# Mutations in a nanobody designed against toxin RelG

The target was the bacterial toxin RelG.

Target sequence: MPPAYRVVSTSHFARDYRTLIKRNPQVIPLIEAMIEALRQDPYNRTKQHRIKKLKGLKVGEGQWRIALGDYRIRYDIVGREVVLYTCKLRREAYRR

Starting nanobody, numbered sequentially along the chain: EVQLVESGGGLVQAGGSLRLSCVASGIFASLDLMAWYRQPPGNERDWVATIVDDLTFYADSVKGRFTVSRDNAKNTLYLQMNSLEPEDTATYYCWDLVNFIWGQGTLVTVSS

Backbone model:
């Protein structure tokens, strides 16, 4: 397989992830599965992931979203890097 | 740039103990949000344990036998593995949940 994308966190993503883990540690394998999917295929070229590009956003605002179960990660792709902005439950993804 | 180096793996008999180390280096290295994973031969990586600030979480298969700790002065994350079973045989990796960096892994073989 070709080299993976470099996934980088933001302070907001890290805070979100801490909150989710403390609430329900069973989220850990789900979040890691989403991150691994983004490492390999952030544009969803394989069409195997619940990924969409969100309308009306700029790079820096989290133009992309991946979903697994009830969880959502917002991210951007800059070159060979995937920048993670938020990690939230489906209902909570729209409050901020 | 953050780097992780695991060590402490080896061959041990069932019922034995090992302590794995993960040394973090780099200007922004931090041990506040870290995990241990393992990859049994011929299988995918499995989550083992996570440390979030002062809280630790464990997979059901290792609860009561494995303990995560850290020494911030040495930038080292530890995995104390007790009562080892052949099913614990795997390459063990530490994972930095802030920088998304894996170590190179350290092999643990548990013989019966």
């Amino acid at each position: 397989m070709p080299p993976a994308y470099r996934v980088v966190s933001t302070s907001h993503f890290a805070r979100d992830y801490r909150t989710l883990i403390k609430r329900n540690p069973q989220v850990i394998p789900l979040i890691e599965a989403m991150i691994e999917a983004l490492r390999q295929d952030p544009y969803n070229r394989t069409k195997q992931h619940r990924i969409k590009k969100l309308k009306g956003l700029k790079v820096g605002e989290g133009q992309w979203r991946i979903a697994l179960g009830d969880y959502r990660i917002r991210y951007d792709i800059v070159g060979r890097e995937v920048v993670l902005y938020t990690c939230k439950l489906r209902r909570e993804a729209y409050r901020r | 740039e953050v780097q992780l180096v695991e060590s402490g793996g080896g061959l041990v008999q069932a019922g034995g103990s090992l302590r794995l180390s993960c040394v973090a280096s780099g200007i922004f290295a931090s041990l506040d949000l870290m995990a241990w994973y393992r990859q049994p031969p011929g299988n995918e990586r499995d989550w083992v344990a996570t440390i979030v600030d002062d809280l630790t979480f464990y997979a059901d298969s290792v609860k009561g036998r494995f303990t995560v700790s850290r020494d911030n002065a040495k930038n080292t994350l530890y995995l104390q593995m007790n009562s080892l079973e052949p099913e614990d045989t795997a390459t063990y990796y530490c994972w930095d949940l802030v920088n998304f960096i894996w170590g190179q892994g350290t092999l643990v073989t548990v013989s019966s």

All structures and binding changes described here are computational predictions, not experimental observations.

## L55I

The starting design served as the first reference. Its CDR2 residue L55, which lay against the target's K22, was changed to isoleucine. Predicted affinity was essentially unchanged, and the reference stayed. I55 also touched only K22, so the two isomers seemed interchangeable in this setting.

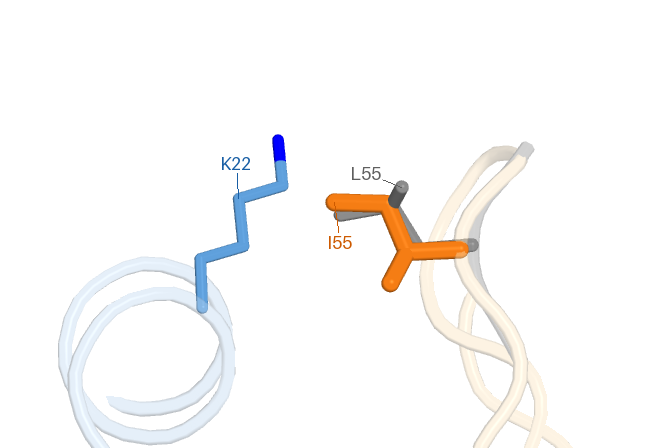
L55I beside the target's K22, with the old side chain gray, the new one orange and target residues blue, as in all close-ups. Only one of the repeated predictions is pictured each time, with dashes for its possible hydrogen bonds; only those that persist from model to model count as bonds in the text.

## F57V

F57, also in CDR2, rested on the target's P25 and was replaced by valine. The mutant scored about level with the reference and was not kept. V57 still reached P25, suggesting that a small nonpolar group could do what the phenyl ring had done.

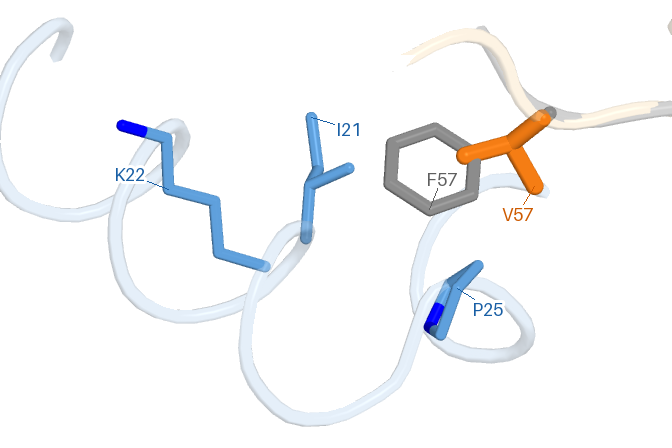
F57V with the target's I21, K22 and P25.

## D53Y

In CDR2, D53 formed salt bridges with the target's R18 and K22. Mutating it to tyrosine brought a predicted loss. The mutant could not be placed reliably on the target, probably because a bulky, neutral ring could not replace a carboxylate between two positive charges.

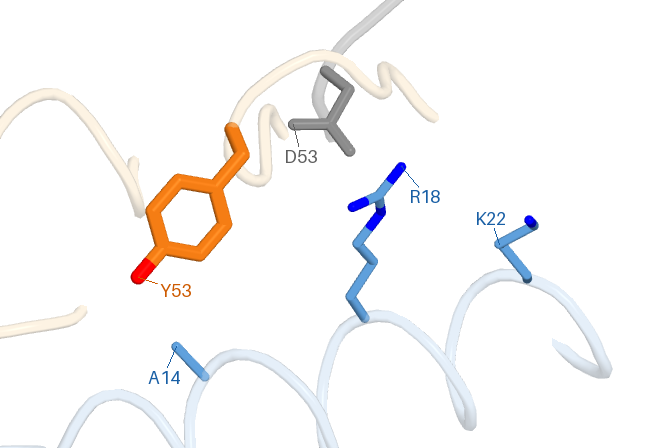
D53Y with the target's A14, R18 and K22.

## F57W

This mutation put tryptophan in place of F57, whose only partner was the target's P25. Predicted affinity increased greatly, and the mutant became the reference. W57 covered I21 and K22 as well as P25, so the broader ring plausibly buried more nonpolar helix surface. The gain came although the binder's Y37, L97 and F100 lost contact with E32, Y17 and S9, respectively.

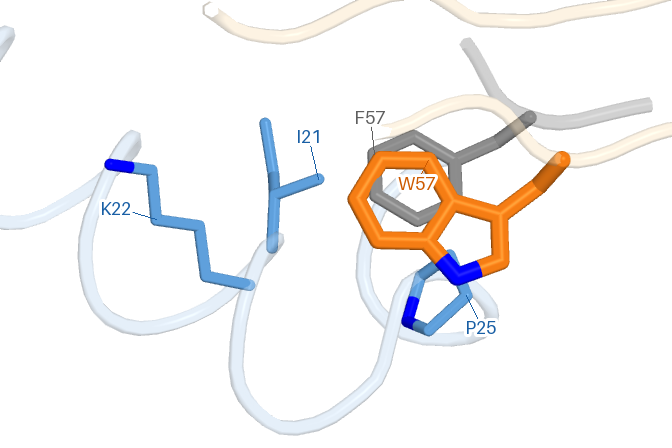
F57W with the target's I21, K22 and P25.

## L97W and F100T

Two CDR3 residues were mutated together. In the reference, L97 touched the target's I28, while F100 lay against V7, F13, I35 and L84. The pair gave a predicted gain and was carried forward alongside W57.

The binder shifted on the target. W97 now met S9, F13, Y17, I35 and L84, taking over much of the phenylalanine's hydrophobic patch, and T100 sat by the loop residues S9 and T10. The binder's L33 moved from R18 to Y17, framework residue Y37 gained packing and a hydrogen bond with E32, and V52 and D53 lost contact with K22. The small threonine may have made room for the indole, but neither mutation could be credited alone.

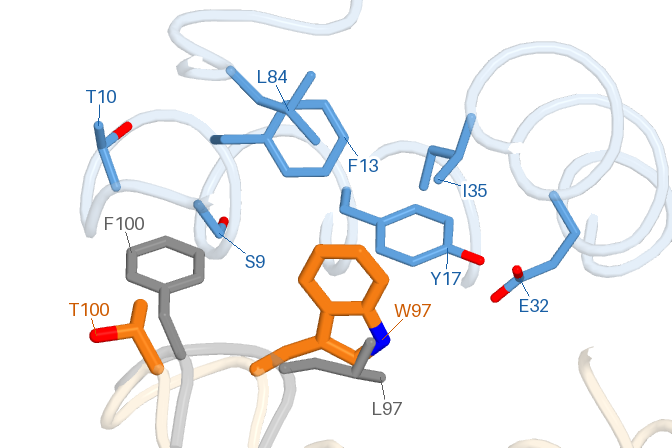
L97W and F100T with the target's S9, T10, F13, Y17, E32, I35 and L84, the old binder overlaid on the new pose.

## L55M and W57L

In the new reference, L55 touched the target's P25, and W57 spanned P25, Q26 and I28. Changing them to methionine and leucine decreased predicted affinity. M55 reached I21, K22 and P25, while L57 touched P25, I28 and P29 but not Q26. Both remained engaged, so the contacts did not explain the loss or assign it to either mutation.

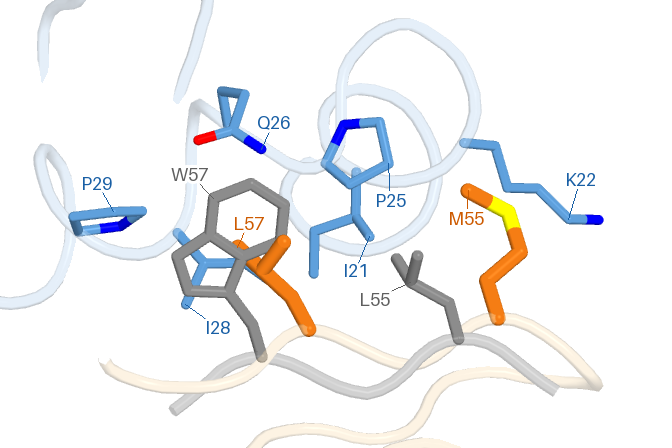
L55M and W57L with the target's I21, K22, P25, Q26, I28 and P29.

## W97I

Isoleucine replaced W97, which covered the target's S9, F13, Y17, I35 and L84. The result was a large predicted loss, with no dependable binding pose. Isoleucine is hydrophobic but was probably too small to fill this patch, especially with F100 already gone.

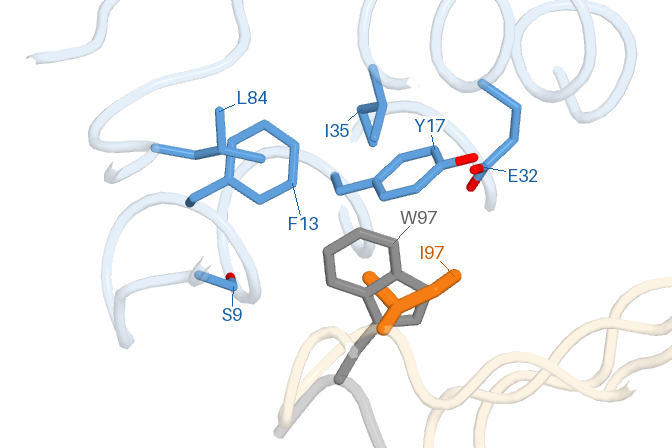
W97I with the target's S9, F13, Y17, E32, I35 and L84.

## W57M

W57, lying across the target's P25, Q26 and I28, was mutated to methionine. Predicted affinity hardly moved, and the reference kept its tryptophan. M57 held all three contacts, suggesting that in this pose a long, flexible side chain could substitute for the ring.

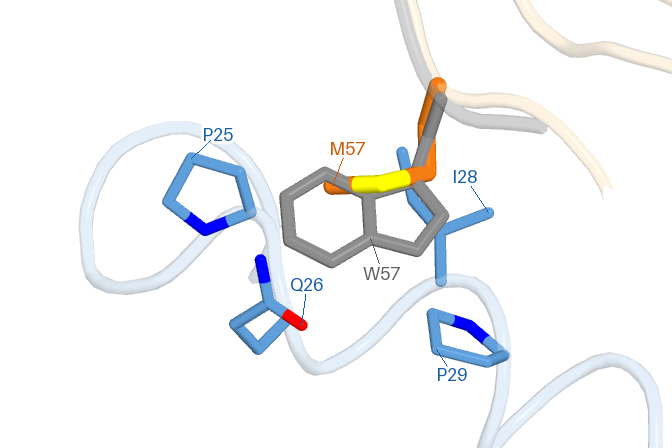
W57M with the target's P25, Q26, I28 and P29.

## D53Y in the shifted pose

Tyrosine was tried again at D53, which now formed a salt bridge only with the target's R18. The mutant was far inferior by the score. Once more no reliable pose emerged, consistent with the remaining charge pair being important.

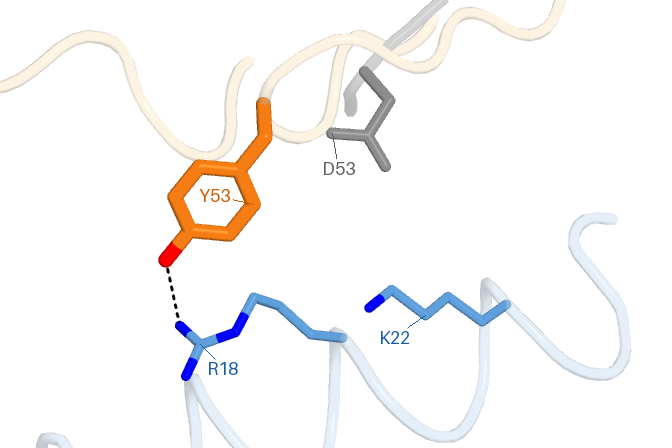
D53Y with the target's R18 and K22.

## D53Q and L55Y

This mutant changed D53, the partner of the target's R18, to glutamine, and L55, which touched P25, to tyrosine. Predicted affinity decreased sharply, and the binder's placement became uncertain. Glutamine can form hydrogen bonds but not a salt bridge, a likely cause, though the larger ring at 55 may also have contributed.

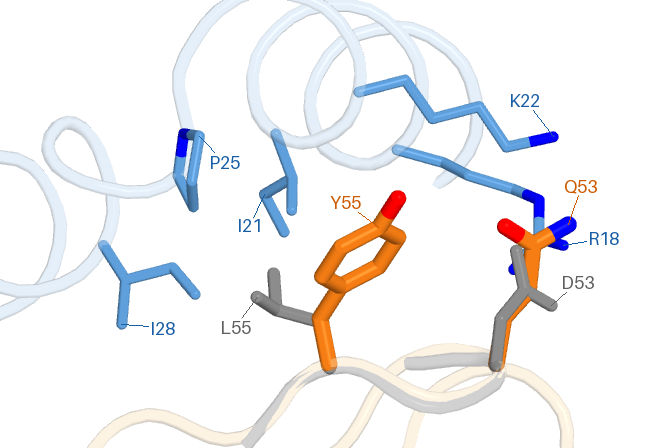
D53Q and L55Y with the target's R18, I21, K22, P25 and I28, the mutant overlaid on the reference pose.

## L33I

L33 in CDR1, which leaned on the target's Y17, became isoleucine. This mutation was expected to reduce affinity greatly. The binder moved, and I33 touched R18, I21 and K22 instead of Y17. The binder's Y37 lost its packing on E32, L55 left P25, and W97 left S9. Branching closer to the backbone may have spoiled the fit at Y17 and displaced the rest.

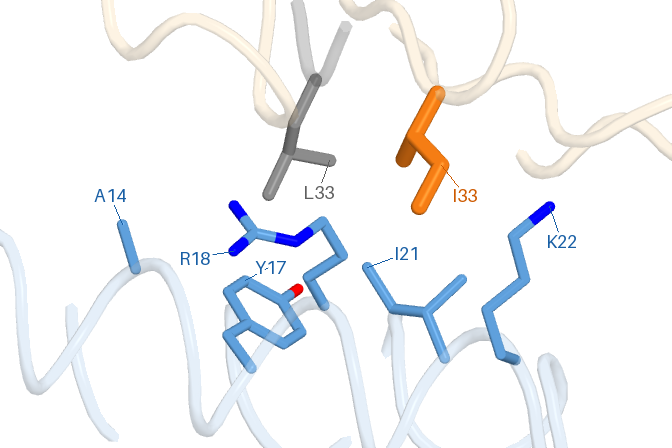
L33I with the target's A14, Y17, R18, I21 and K22.

## W95L

W95 in CDR3 only grazed the target's S9 and was replaced by leucine. Predicted affinity decreased. L95 made no lasting target contact, and L55 lost P25, although T100 gained contact with V8 and a hydrogen bond to the S9 backbone. The tryptophan may have supported the shape of CDR3, since its direct contact seemed too slight to explain the loss.

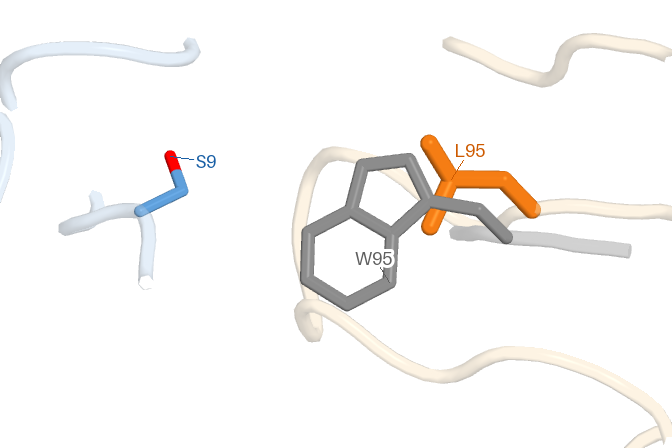
W95L with the target's S9.

## V52A

V52 in CDR2 sat against the target's I21. Trimming it to alanine produced a large predicted loss. A52 no longer held any steady contact with the target, and W57 lost Q26. Removing two methyl groups probably left a gap at I21 and loosened the seating of the loop.

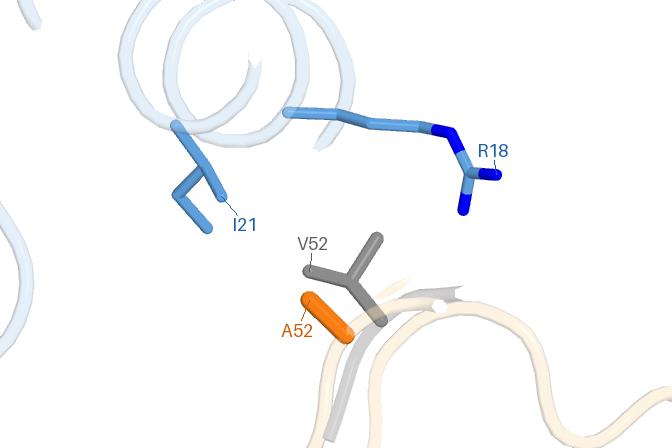
V52A with the target's R18 and I21.

## L33E

Glutamate replaced L33, the partner of the target's Y17. The mutant was far inferior by the score and had no well-defined pose. Despite the nearby R18, a charge was probably costly where a nonpolar side chain had lain against an aromatic ring.

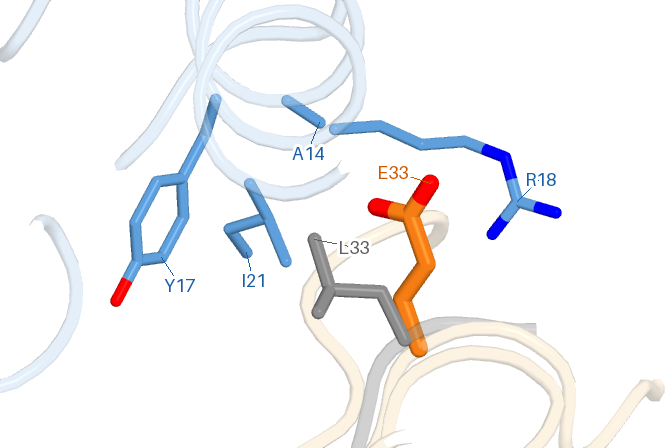
L33E with the target's A14, Y17, R18 and I21, the mutant overlaid on the reference pose.

## D53W

Here D53, paired with the target's R18, was mutated to tryptophan. Predicted affinity fell steeply, and the complex could not be modelled with confidence. As with tyrosine, an aromatic ring apparently could not compensate for the salt bridge, and its bulk may have added to the cost.

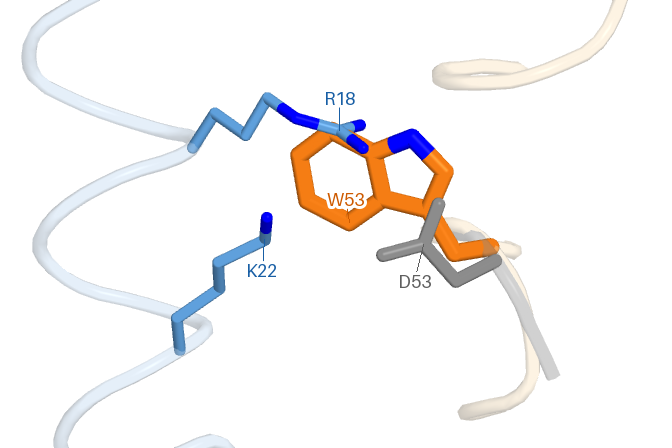
D53W with the target's R18 and K22.

## L33G and L55F

L33, against the target's Y17, became glycine, while L55, against P25, became phenylalanine. Together they caused a large predicted loss and left no reliable pose. Removing the side chain at 33 was a plausible cause, given the other results there, but the phenylalanine's share could not be separated.

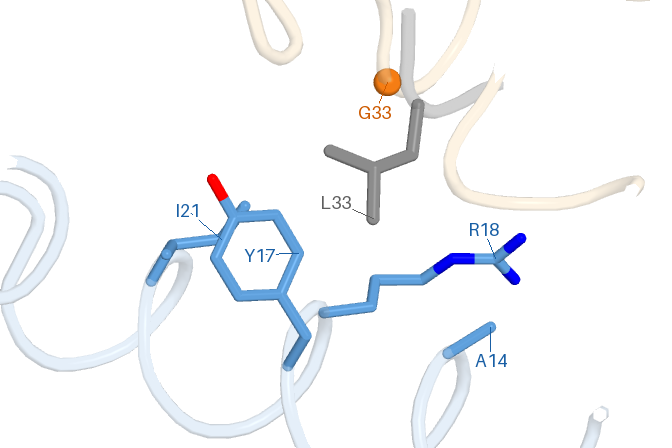
L33G with the target's A14, Y17, R18 and I21.

## L55I in the shifted pose

Isoleucine was tried again at L55, whose partner was now the target's P25 rather than K22. Predicted affinity increased, and this mutant became the reference. I55 touched I21, K22 and P25. M55 had reached the same residues in an inferior double mutant, so reach alone might not explain the gain. The mutation had been neutral in the starting design, suggesting that its value depended on the intervening mutations and the new pose.

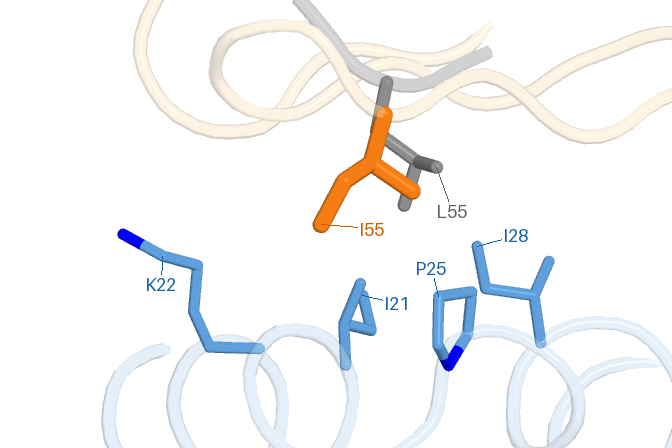
L55I with the target's I21, K22, P25 and I28.

## The resulting design

The best design carried L55I, F57W, L97W and F100T. Its predicted affinity was far above that of the start, and its interface was modelled with confidence.

Final sequence: EVQLVESGGGLVQAGGSLRLSCVASGIFASLDLMAWYRQPPGNERDWVATIVDDITWYADSVKGRFTVSRDNAKNTLYLQMNSLEPEDTATYYCWDWVNTIWGQGTLVTVSS

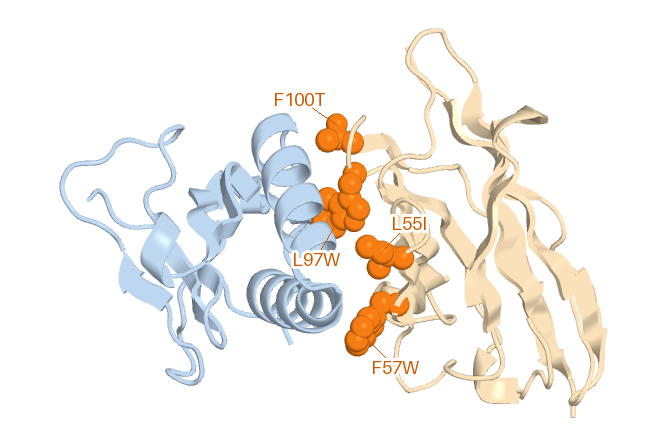
The whole final complex, with the target pale blue, the binder pale orange and side chains that differ from the start as orange spheres.

## What the predictions favored against RelG

The predictions favored broad nonpolar coverage of the target's helical surface, together with one acidic anchor. In CDR3, W97 filled the patch formed by the target's F13, Y17, I35 and L84, with the small T100 alongside at S9. Binder position 33 favored leucine against Y17, and position 52 valine over alanine against I21. D53 paired with R18 and K22, and every mutant that replaced it was inferior, although no other acidic or small residue was tried.

The target's stretch from I21 to P29 allowed more choice. Isoleucine was preferred at binder position 55 in the final setting, and tryptophan or methionine served at 57. The binder's W47 and T50 met I28, and Y37 hydrogen-bonded to E32, but these three were never mutated.

The predictions argued against shrinking V52, W95 or W97, against putting neutral, bulky residues at 53, and against replacing L33, even with its isomer. They also favored retesting a neutral mutation after the pose had moved.